Biochemist: The target is an archaeal 6-pyruvoyl tetrahydropterin synthase, with this sequence: MRICVGVENLDFDAAHYTKGISDKCMNIHGHTFKVSVEVCGDIHQDTGMVIDFGILKNVLKKIINEYDHTIIVPKKDMDKIIIKGPFKSKIKVIDYPEATTEYIALDIAKRVKEELGLYVKVKLYEGSRNYVVVELD

The starting design is a 90-residue minibinder: GGSGMAVAIFFAEYEDEDGDEYDVYVVVAATYDDDDDEDPIYVILFFFVDVDDLTRDELEELADEVEEEYADEVQDALDEAIEKLEEQNQ

In silico complex, binder last:
Amino acid sequence: MRICVGVENLDFDAAHYTKGISDKCMNIHGHTFKVSVEVCGDIHQDTGMVIDFGILKNVLKKIINEYDHTIIVPKKDMDKIIIKGPFKSKIKVIDYPEATTEYIALDIAKRVKEELGLYVKVKLYEGSRNYVVVELD
Amino acid sequence: GGSGMAVAIFFAEYEDEDGDEYDVYVVVAATYDDDDDEDPIYVILFFFVDVDDLTRDELEELADEVEEEYADEVQDALDEAIEKLEEQNQ
């Protein structure tokens, strides 16, 4: 029997890009991303819980704070990029092939899985209507 | 105060003094500081296409040259990014 507990609708504002259809076409967009996380496991006999909701929320919040107010860039592109302006620290580098919504959701899911060791399901909205779901056993 | 992140982008085909040509995407991203959301903050990103032979210092100098050559376009992109950001907060 699997019992799941979740936290919904934490958000962050970030920009990301994909190369589009052509190598000469950069498609960059800023979004409010909304993330929901569900973890599943057995009820711990000492507490009567799978995990405390507050702990789950804090794990997720710590992760999304790294993304908030950033441009998300895949590590492979950093040697082609010069950054100027008052807030150079607003670049979030990820170690994935592209900064697509799929890889952002995968990064969040893997980091929650590392912290908690439970089955993880992440739902990540890009804007109001488009979403990605990642499940990790 | 505000929240959000908005971007504007243009593509430049820059030729330097020696006649060497560089393709570059210029991206302006606008957002708000966590502590002060009355004034937008911004960052400018210069993404160079197919630059294998240049050092970081040479790329930084090239970015300075592109910013100067395309100063009007950079300002237009900044204004566009800020306008988009303000629309998100209405």

Structural biologist: Every structure and every effect on binding here is computed rather than measured.

Biochemist: The first candidate combines Y42L, F48V, A63Y and D64Y. Binder Tyr42 rests on target Pro86, Phe48 pairs with the backbone of target Lys80, Phe48 and Ala63 touch target Ile82, and Asp64 forms a salt bridge with target Lys84. Is the prediction a gain or a loss?

Structural biologist: A large loss, with no reliable placement on the target. Tyrosine may be too big for Ala63's space, and D64Y removes a favorable charge, but the four swaps can't be separated.

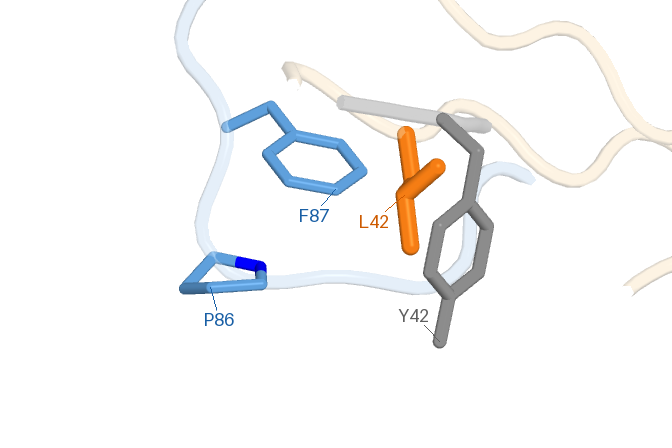
Y42L near target Pro86 and Phe87, with the old side chain gray, the new one orange and target residues blue. Dashes in these pictures mark polar contacts in a single prediction; the discussion ignores those that don't recur across predictions.

Biochemist: Binder Tyr25 lies along target Lys24, Cys25 and Met26, hydrogen-bonding to that loop's backbone, while Phe46 sits against target Ile82 and Lys84. Are Y25N and F46Y predicted to undermine what the starting design does well?

Structural biologist: No, they build on it, giving a new running best. Asn25 keeps only target Met26, and Tyr46 retains the backbone pairing with target Ile82. Binder Phe11 and Glu13 now reach target Lys24, perhaps because the smaller residue at 25 makes room, though either swap could be responsible.

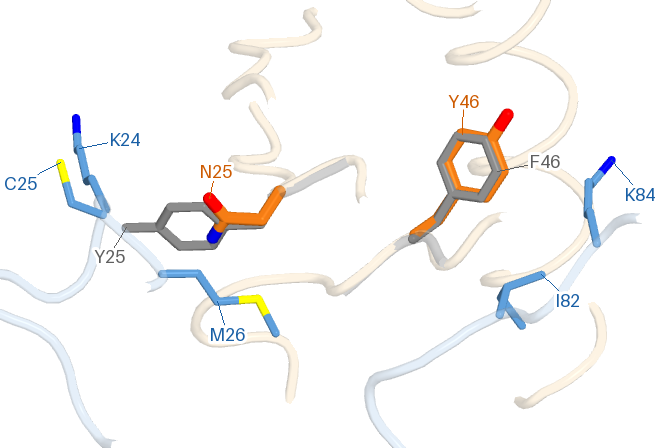
Y25N and F46Y with target Lys24, Cys25, Met26, Ile82 and Lys84.

Biochemist: Take Y32Q, V43Y, R56M and L59Y. Binder Tyr32 grazes target His69 and Lys90, Val43 touches target Ile91, Arg56 hydrogen-bonds to the target backbone at Met78 and Ile81, and Leu59 meets target Ile82. Which is predicted to bind more tightly, this candidate or the running best?

Structural biologist: The running best. Tyr43 gains a hydrogen bond to target Lys90's backbone, but methionine can't replace Arg56's hydrogen bonds, and salt bridges to target Lys24 and Lys90 disappear. Those losses probably outweigh the gain.

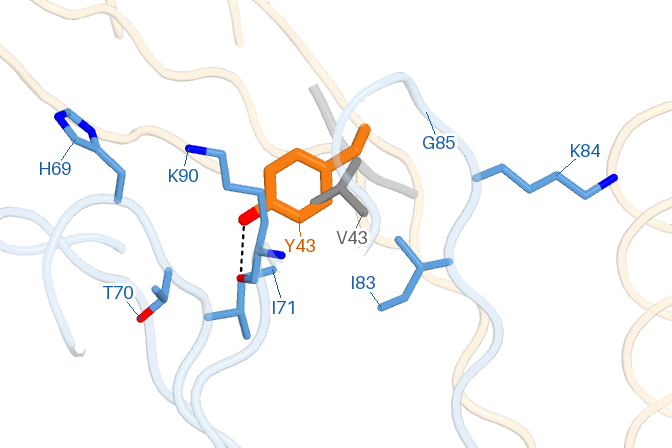
V43Y among target His69, Ile71, Ile83 and Lys90.

Biochemist: Binder Phe11 touches target Lys24, Asp35 skims target His69, Phe47 nestles among target Tyr17, Met26 and Ile81, and Leu59 meets target Ile82. Should I expect a better binder from ordering F11R, D35E, F47M and L59K?

Structural biologist: No, an equivalent one by prediction, so they aren't kept. Arg11 and Glu35 contribute little contact. Met47 fills much the same hydrophobic patch, and Lys59 still lies on target Ile82 while hydrogen-bonding to target Asp79's backbone, which may offset the salt bridges lost elsewhere.

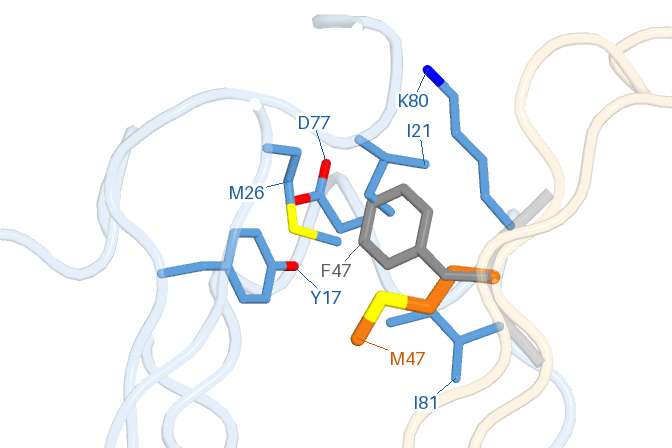
F47M among target Tyr17, Ile21, Met26 and Ile81.

Biochemist: What about I41Y, Y46N, F47Y and A63W? Binder Ile41 contacts target Phe87 and Lys90, Tyr46 and Ala63 meet target Ile82, and Phe47 occupies that hydrophobic patch. Is the computed effect on affinity positive, negative or null?

Structural biologist: Strongly negative. No trustworthy complex emerges, so I can only suspect that tryptophan crowds target Ile82 or that Tyr47's hydroxyl suits the patch poorly.

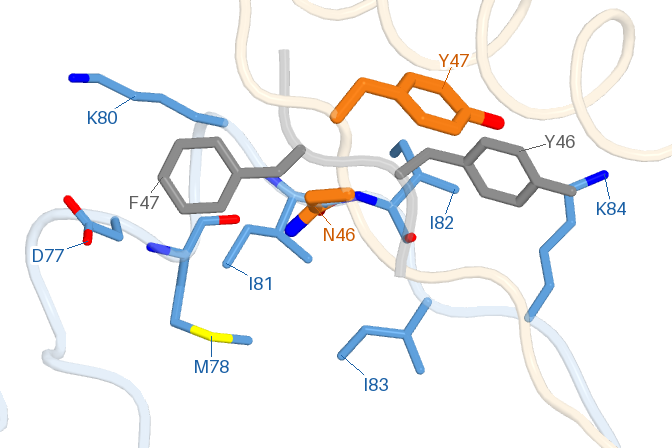
F47Y and Y46N, overlaid on the earlier design's pose, near target Lys80, Ile81, Ile82 and Lys84.

Biochemist: Binder Ile9 leans on target Met26, and Ile41 on target Phe87 and Lys90. Would I9V with I41T hurt the binder's grip?

Structural biologist: No, predicted binding holds steady, and the running best stays. Val9 touches target Ile28 instead, and Thr41 still reaches target Phe87, so both sites seem to tolerate a smaller branched side chain.

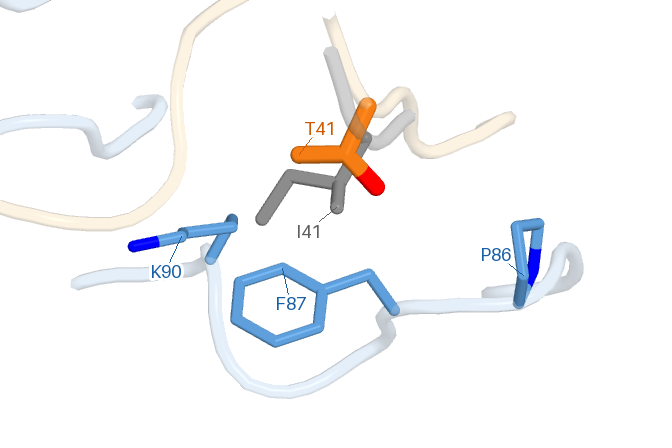
I41T beside target Pro86, Phe87 and Lys90.

Biochemist: Consider G4N, Y32T, F47Y and A63D. Binder Gly4's backbone hydrogen-bonds to target Asp13, Tyr32 brushes target His69, Phe47 sits by target Tyr17, and Ala63 faces target Ile82. A gain or a loss for binding?

Structural biologist: A large predicted loss, leaving no dependable pose to inspect. Aspartate would put a charge against the hydrophobic target Ile82, but F47Y is again present and could equally be at fault.

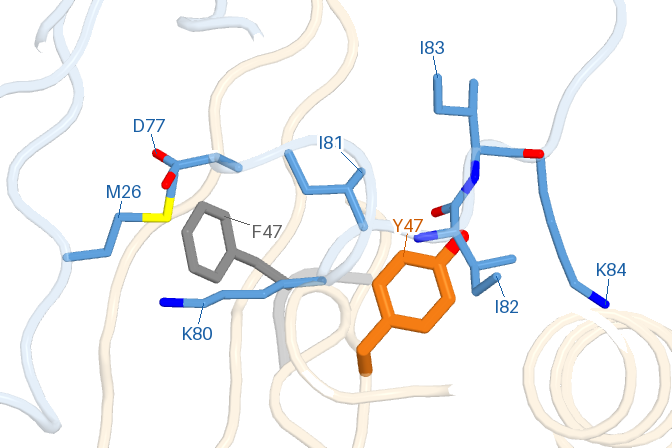
F47Y, overlaid on the earlier design's pose, near target Met26, Asp77, Lys80 and Ile81.

Biochemist: Binder Phe11 contacts target Lys24, Val27 touches target Met26 and Ile28, Ile44 pairs with target Lys84's backbone, and Leu59 rests on target Ile82. Do F11Y, V27L, I44T and L59I undermine the running best's modelled binding?

Structural biologist: No, they build on it, and all four carry forward. Tyr11 and Ile59 keep their partners, Leu27 spans target Ile28 and Ile71, and Thr44 gives up the backbone pairing. The pose shifts, with the binder's third strand apparently sliding by one residue: Tyr46 now lies among the target's isoleucines, and Phe48 takes the patch by target Tyr17. That rearrangement may explain the gain, though no single swap can claim it.

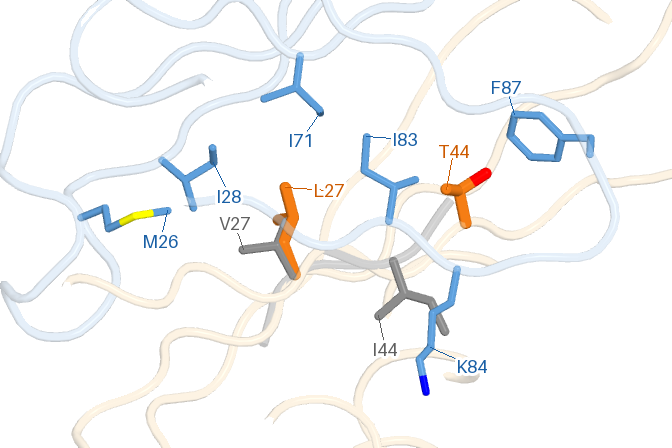
I44T and V27L with target Ile28, Ile71, Ile83, Lys84 and Phe87.

Biochemist: Binder Tyr11 rests on target Lys24, and Asn25 now hydrogen-bonds to the target backbone at Ile21, Asp23 and Cys25. Compare Y11H plus N25D with the running best: which should bind more tightly?

Structural biologist: The running best, by a wide predicted margin. His11 makes no lasting contact, and Asp25 keeps only its packing on target Met26. Asparagine's amide can donate hydrogen bonds to backbone carbonyls while aspartate's carboxylate cannot, which probably contributes.

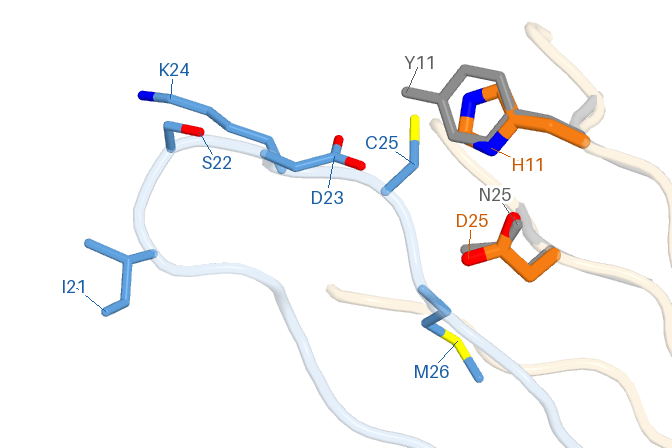
N25D and Y11H along the target stretch from Ile21 to Met26.

Biochemist: Binder Ile9 touches target Cys25 and Ile28, Ala29 grazes target Ile71, Ile59 meets target Ile82, and Glu67 forms a salt bridge with target Lys84. Would ordering I9L, A29S, I59R and E67K give me a better binder?

Structural biologist: No, the prediction is a worse one. Leu9 and Arg59 still lie against the target, but Ser29 and Lys67 find no stable partner. Reversing the charge beside target Lys84 is one plausible cost.

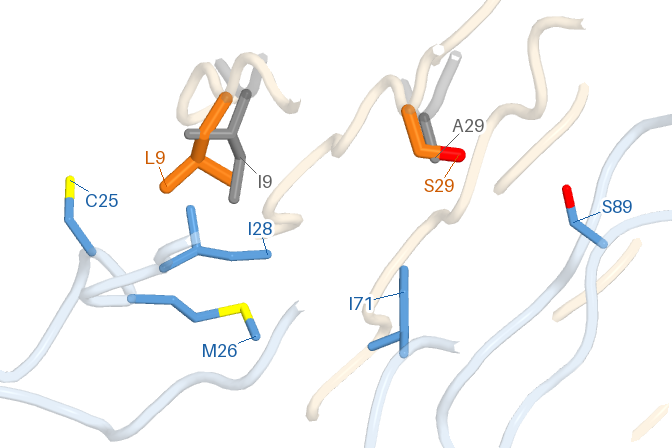
I9L and A29S with target Cys25, Met26, Ile28 and Ile71.

Biochemist: Binder Leu27 sits on target Ile28 and Ile71, and Ala63 on target Ile82. Is the expected effect of L27R with A63F on affinity positive, negative or null?

Structural biologist: Negative, and heavily so, with no convincing bound arrangement. Arginine would bring a charge between hydrophobic side chains, and phenylalanine may overfill the alanine's space. Either might be enough.

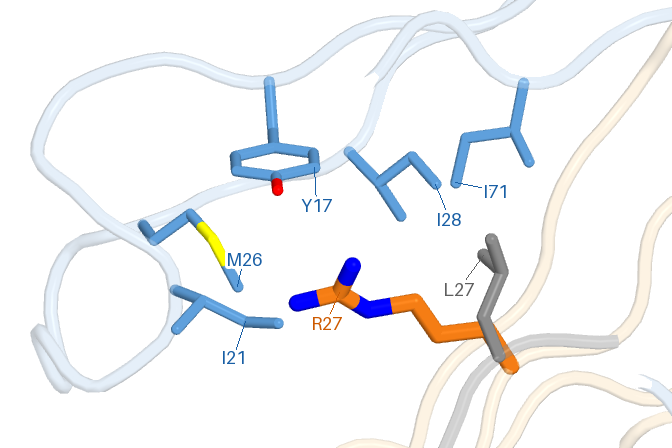
L27R near target Tyr17, Met26, Ile28 and Ile71.

Biochemist: Try Y11F, N25F, L27V and Y46F. Binder Tyr11 and Asn25 hold the target loop around Lys24, Leu27 touches target Ile28 and Ile71, and Tyr46 lies among target Ile71, Ile81, Ile83 and Ile91 while hydrogen-bonding to target Lys90's backbone. Would these hurt the grip?

Structural biologist: Yes, predicted binding weakens sharply, and the binder's position becomes uncertain. Phenylalanine can't supply the side-chain hydrogen bonds of Asn25 or Tyr46, which is a likely explanation.

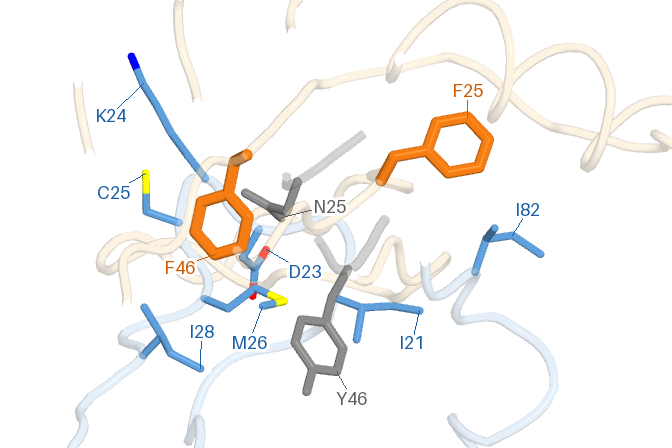
Y46F and N25F, overlaid on the earlier design's pose, near target Ile21, Asp23, Met26 and Ile82.

Biochemist: Suppose Y46F comes with F48R instead. Binder Tyr46 has those same contacts, and Phe48 covers target Tyr17, Ile21, Met26 and Ile81. Gain or loss?

Structural biologist: A large computed loss. Phe46 stays on target Ile71 and Ile81 but lacks the bond to target Lys90. Arg48 finds a salt bridge with target Asp77, yet leaves most of the hydrophobic patch and approaches the positive target Lys80. Both swaps plausibly cost something.

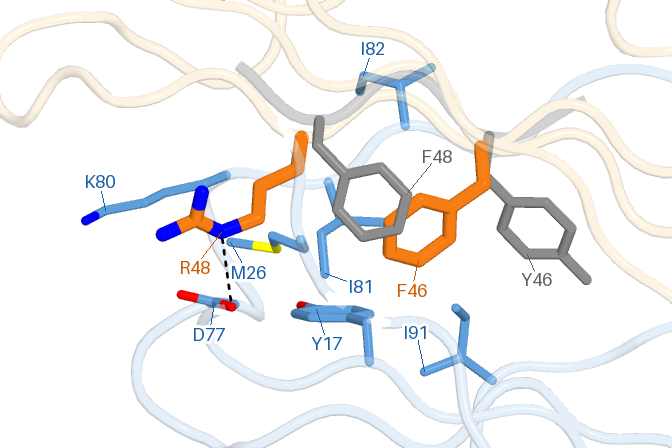
Y46F and F48R with target Tyr17, Met26, Asp77, Lys80 and Ile91.

Biochemist: Binder Phe10 skims target Cys25, Glu60 touches target Ile82, and Asp50 and Asp64 form salt bridges with target Lys80 and Lys84, respectively. Do F10Y, D50N, E60V and D64T undermine the running best?

Structural biologist: Yes, severely, according to the prediction. The pose moves, Val60 only brushes target Ile82, and the other three lose regular contact. Removing acidic partners for the target's lysines seems the likeliest cause.

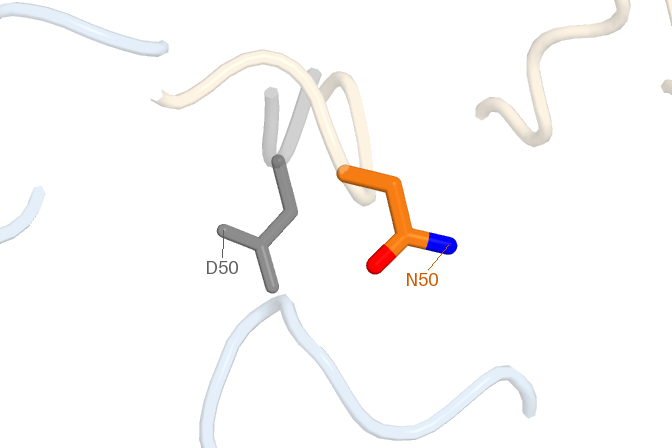
D50N, with the old binder overlaid on the new pose and no target residue near enough to draw.

Biochemist: Now L27V, D39E, V49I and I59L. Binder Leu27 contacts target Ile28 and Ile71, Asp39 has no regular partner, Val49 pairs with target Lys80's backbone, and Ile59 meets target Ile82. Which is modelled to bind more tightly, this candidate or the running best?

Structural biologist: This candidate, which becomes the running best, with positions 27 and 59 back at their starting residues. Contacts at the swapped sites are unchanged, so they don't explain the gain. Elsewhere, binder Val7 picks up target Ala15 and Ile28, and Ile9 picks up target Met26, suggesting subtle repacking.

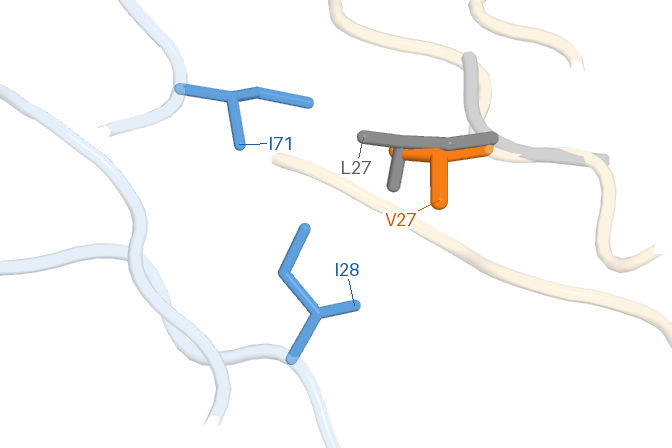
L27V beside target Ile28 and Ile71.

Biochemist: Binder Phe47 now pairs with target Ile82's backbone and lies over that residue and target Lys84, while Ala63 also touches target Ile82. Would ordering F47Q with A63K get me a better binder?

Structural biologist: No, a far worse one is predicted, without a credible pose. Both swaps put polar groups around target Ile82, and lysine may also crowd it or repel target Lys84.

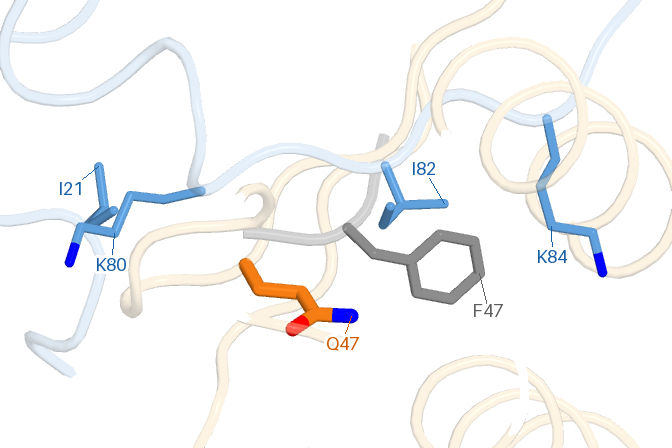
F47Q, overlaid on the earlier design's pose, near target Ile21, Lys80, Ile82 and Lys84.

Biochemist: Binder Asn25 hydrogen-bonds to the target backbone at Ile21 and Asp23, and Asp50 touches target Ile21 and forms a salt bridge with target Lys80. Is the effect of N25T with D50Q positive, negative or null?

Structural biologist: Strongly negative for predicted affinity. The binder shifts, Thr25 retains only target Met26, and Gln50 disengages. Threonine may be too short to reach the loop's backbone, and glutamine lacks the charge for a salt bridge.

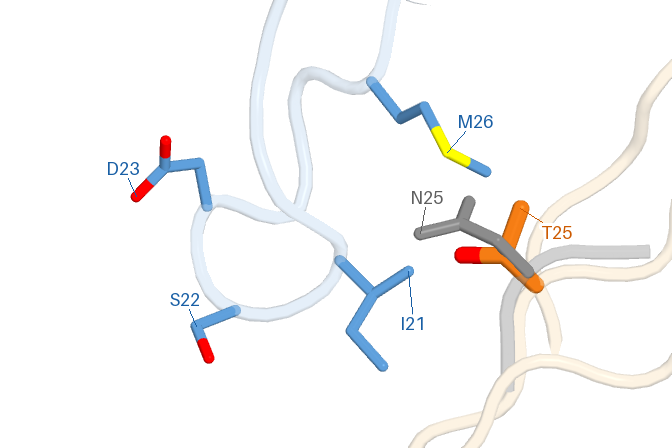
N25T beside target Ile21, Ser22, Asp23 and Met26.

Biochemist: Binder Ile9 rests on target Met26 and Ile28, and Val51 just reaches target Lys80. Would I9L with V51A hurt the grip?

Structural biologist: Yes, binding is expected to weaken, so neither is kept. Leu9 has the same partners, Ala51 loses touch, and binder Val27 comes off target Ile71. Leucine's different branching may disturb the packing, but other contacts are gained, so the cause is unclear.

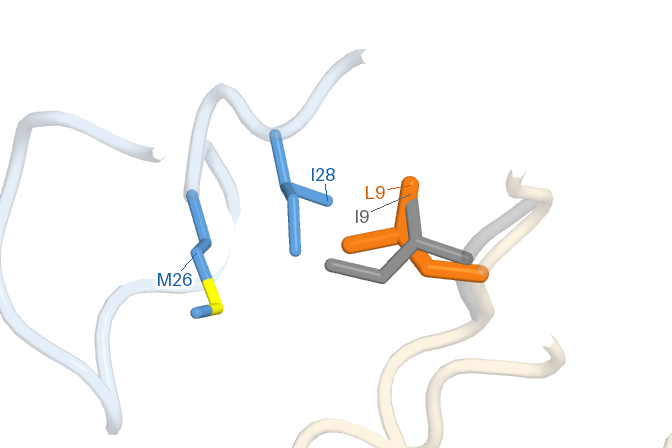
I9L against target Met26 and Ile28.

Biochemist: Which design comes out best overall?

Structural biologist: The one carrying F11Y, Y25N, D39E, I44T, F46Y and V49I, predicted to bind far better than the start, with a confidently modelled interface: GGSGMAVAIFYAEYEDEDGDEYDVNVVVAATYDDDDDEEPIYVTLYFFIDVDDLTRDELEELADEVEEEYADEVQDALDEAIEKLEEQNQ

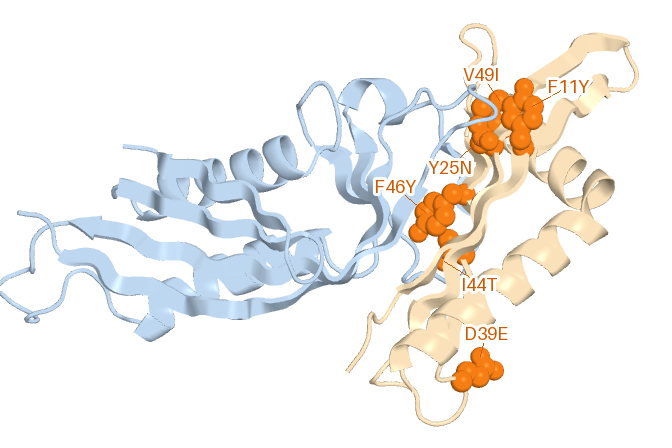
The whole final complex, with the target pale blue, the binder pale orange and side chains that differ from the start as orange spheres.

Biochemist: So what does this target want from a binder?

Structural biologist: The swaps all come in groups, so individual preferences are inferences. The predictions favor a binder strand whose residues 45, 47 and 49 pair with the target backbone at Lys84, Ile82 and Lys80. On one face, binder Tyr46 fills the target's isoleucine cluster and bonds to target Lys90's backbone, while Phe48 covers the hydrophobic patch around target Tyr17. On the other, binder Phe47, Leu59 and a small Ala63 enclose target Ile82, with position 59 allowing some variety.

They also favor compact branched side chains at binder positions 7, 9 and 27 around target Ile28, and hydrogen-bond donors, Asn25 and Arg56, for exposed target backbone. Acidic binder residues meet the target's lysines: Glu13 for Lys24, Asp33 for Lys88, Asp50 and Asp52 for Lys80, and Asp64 and Glu67 for Lys84.

The predictions argue against neutralizing or reversing those charges, placing arginine in the hydrophobic sites at binder positions 27 and 48, or giving up Asn25's amide or Tyr46's hydroxyl. They most consistently disfavor replacing binder Ala63, since every candidate with a bulkier or charged residue there loses a reliable pose.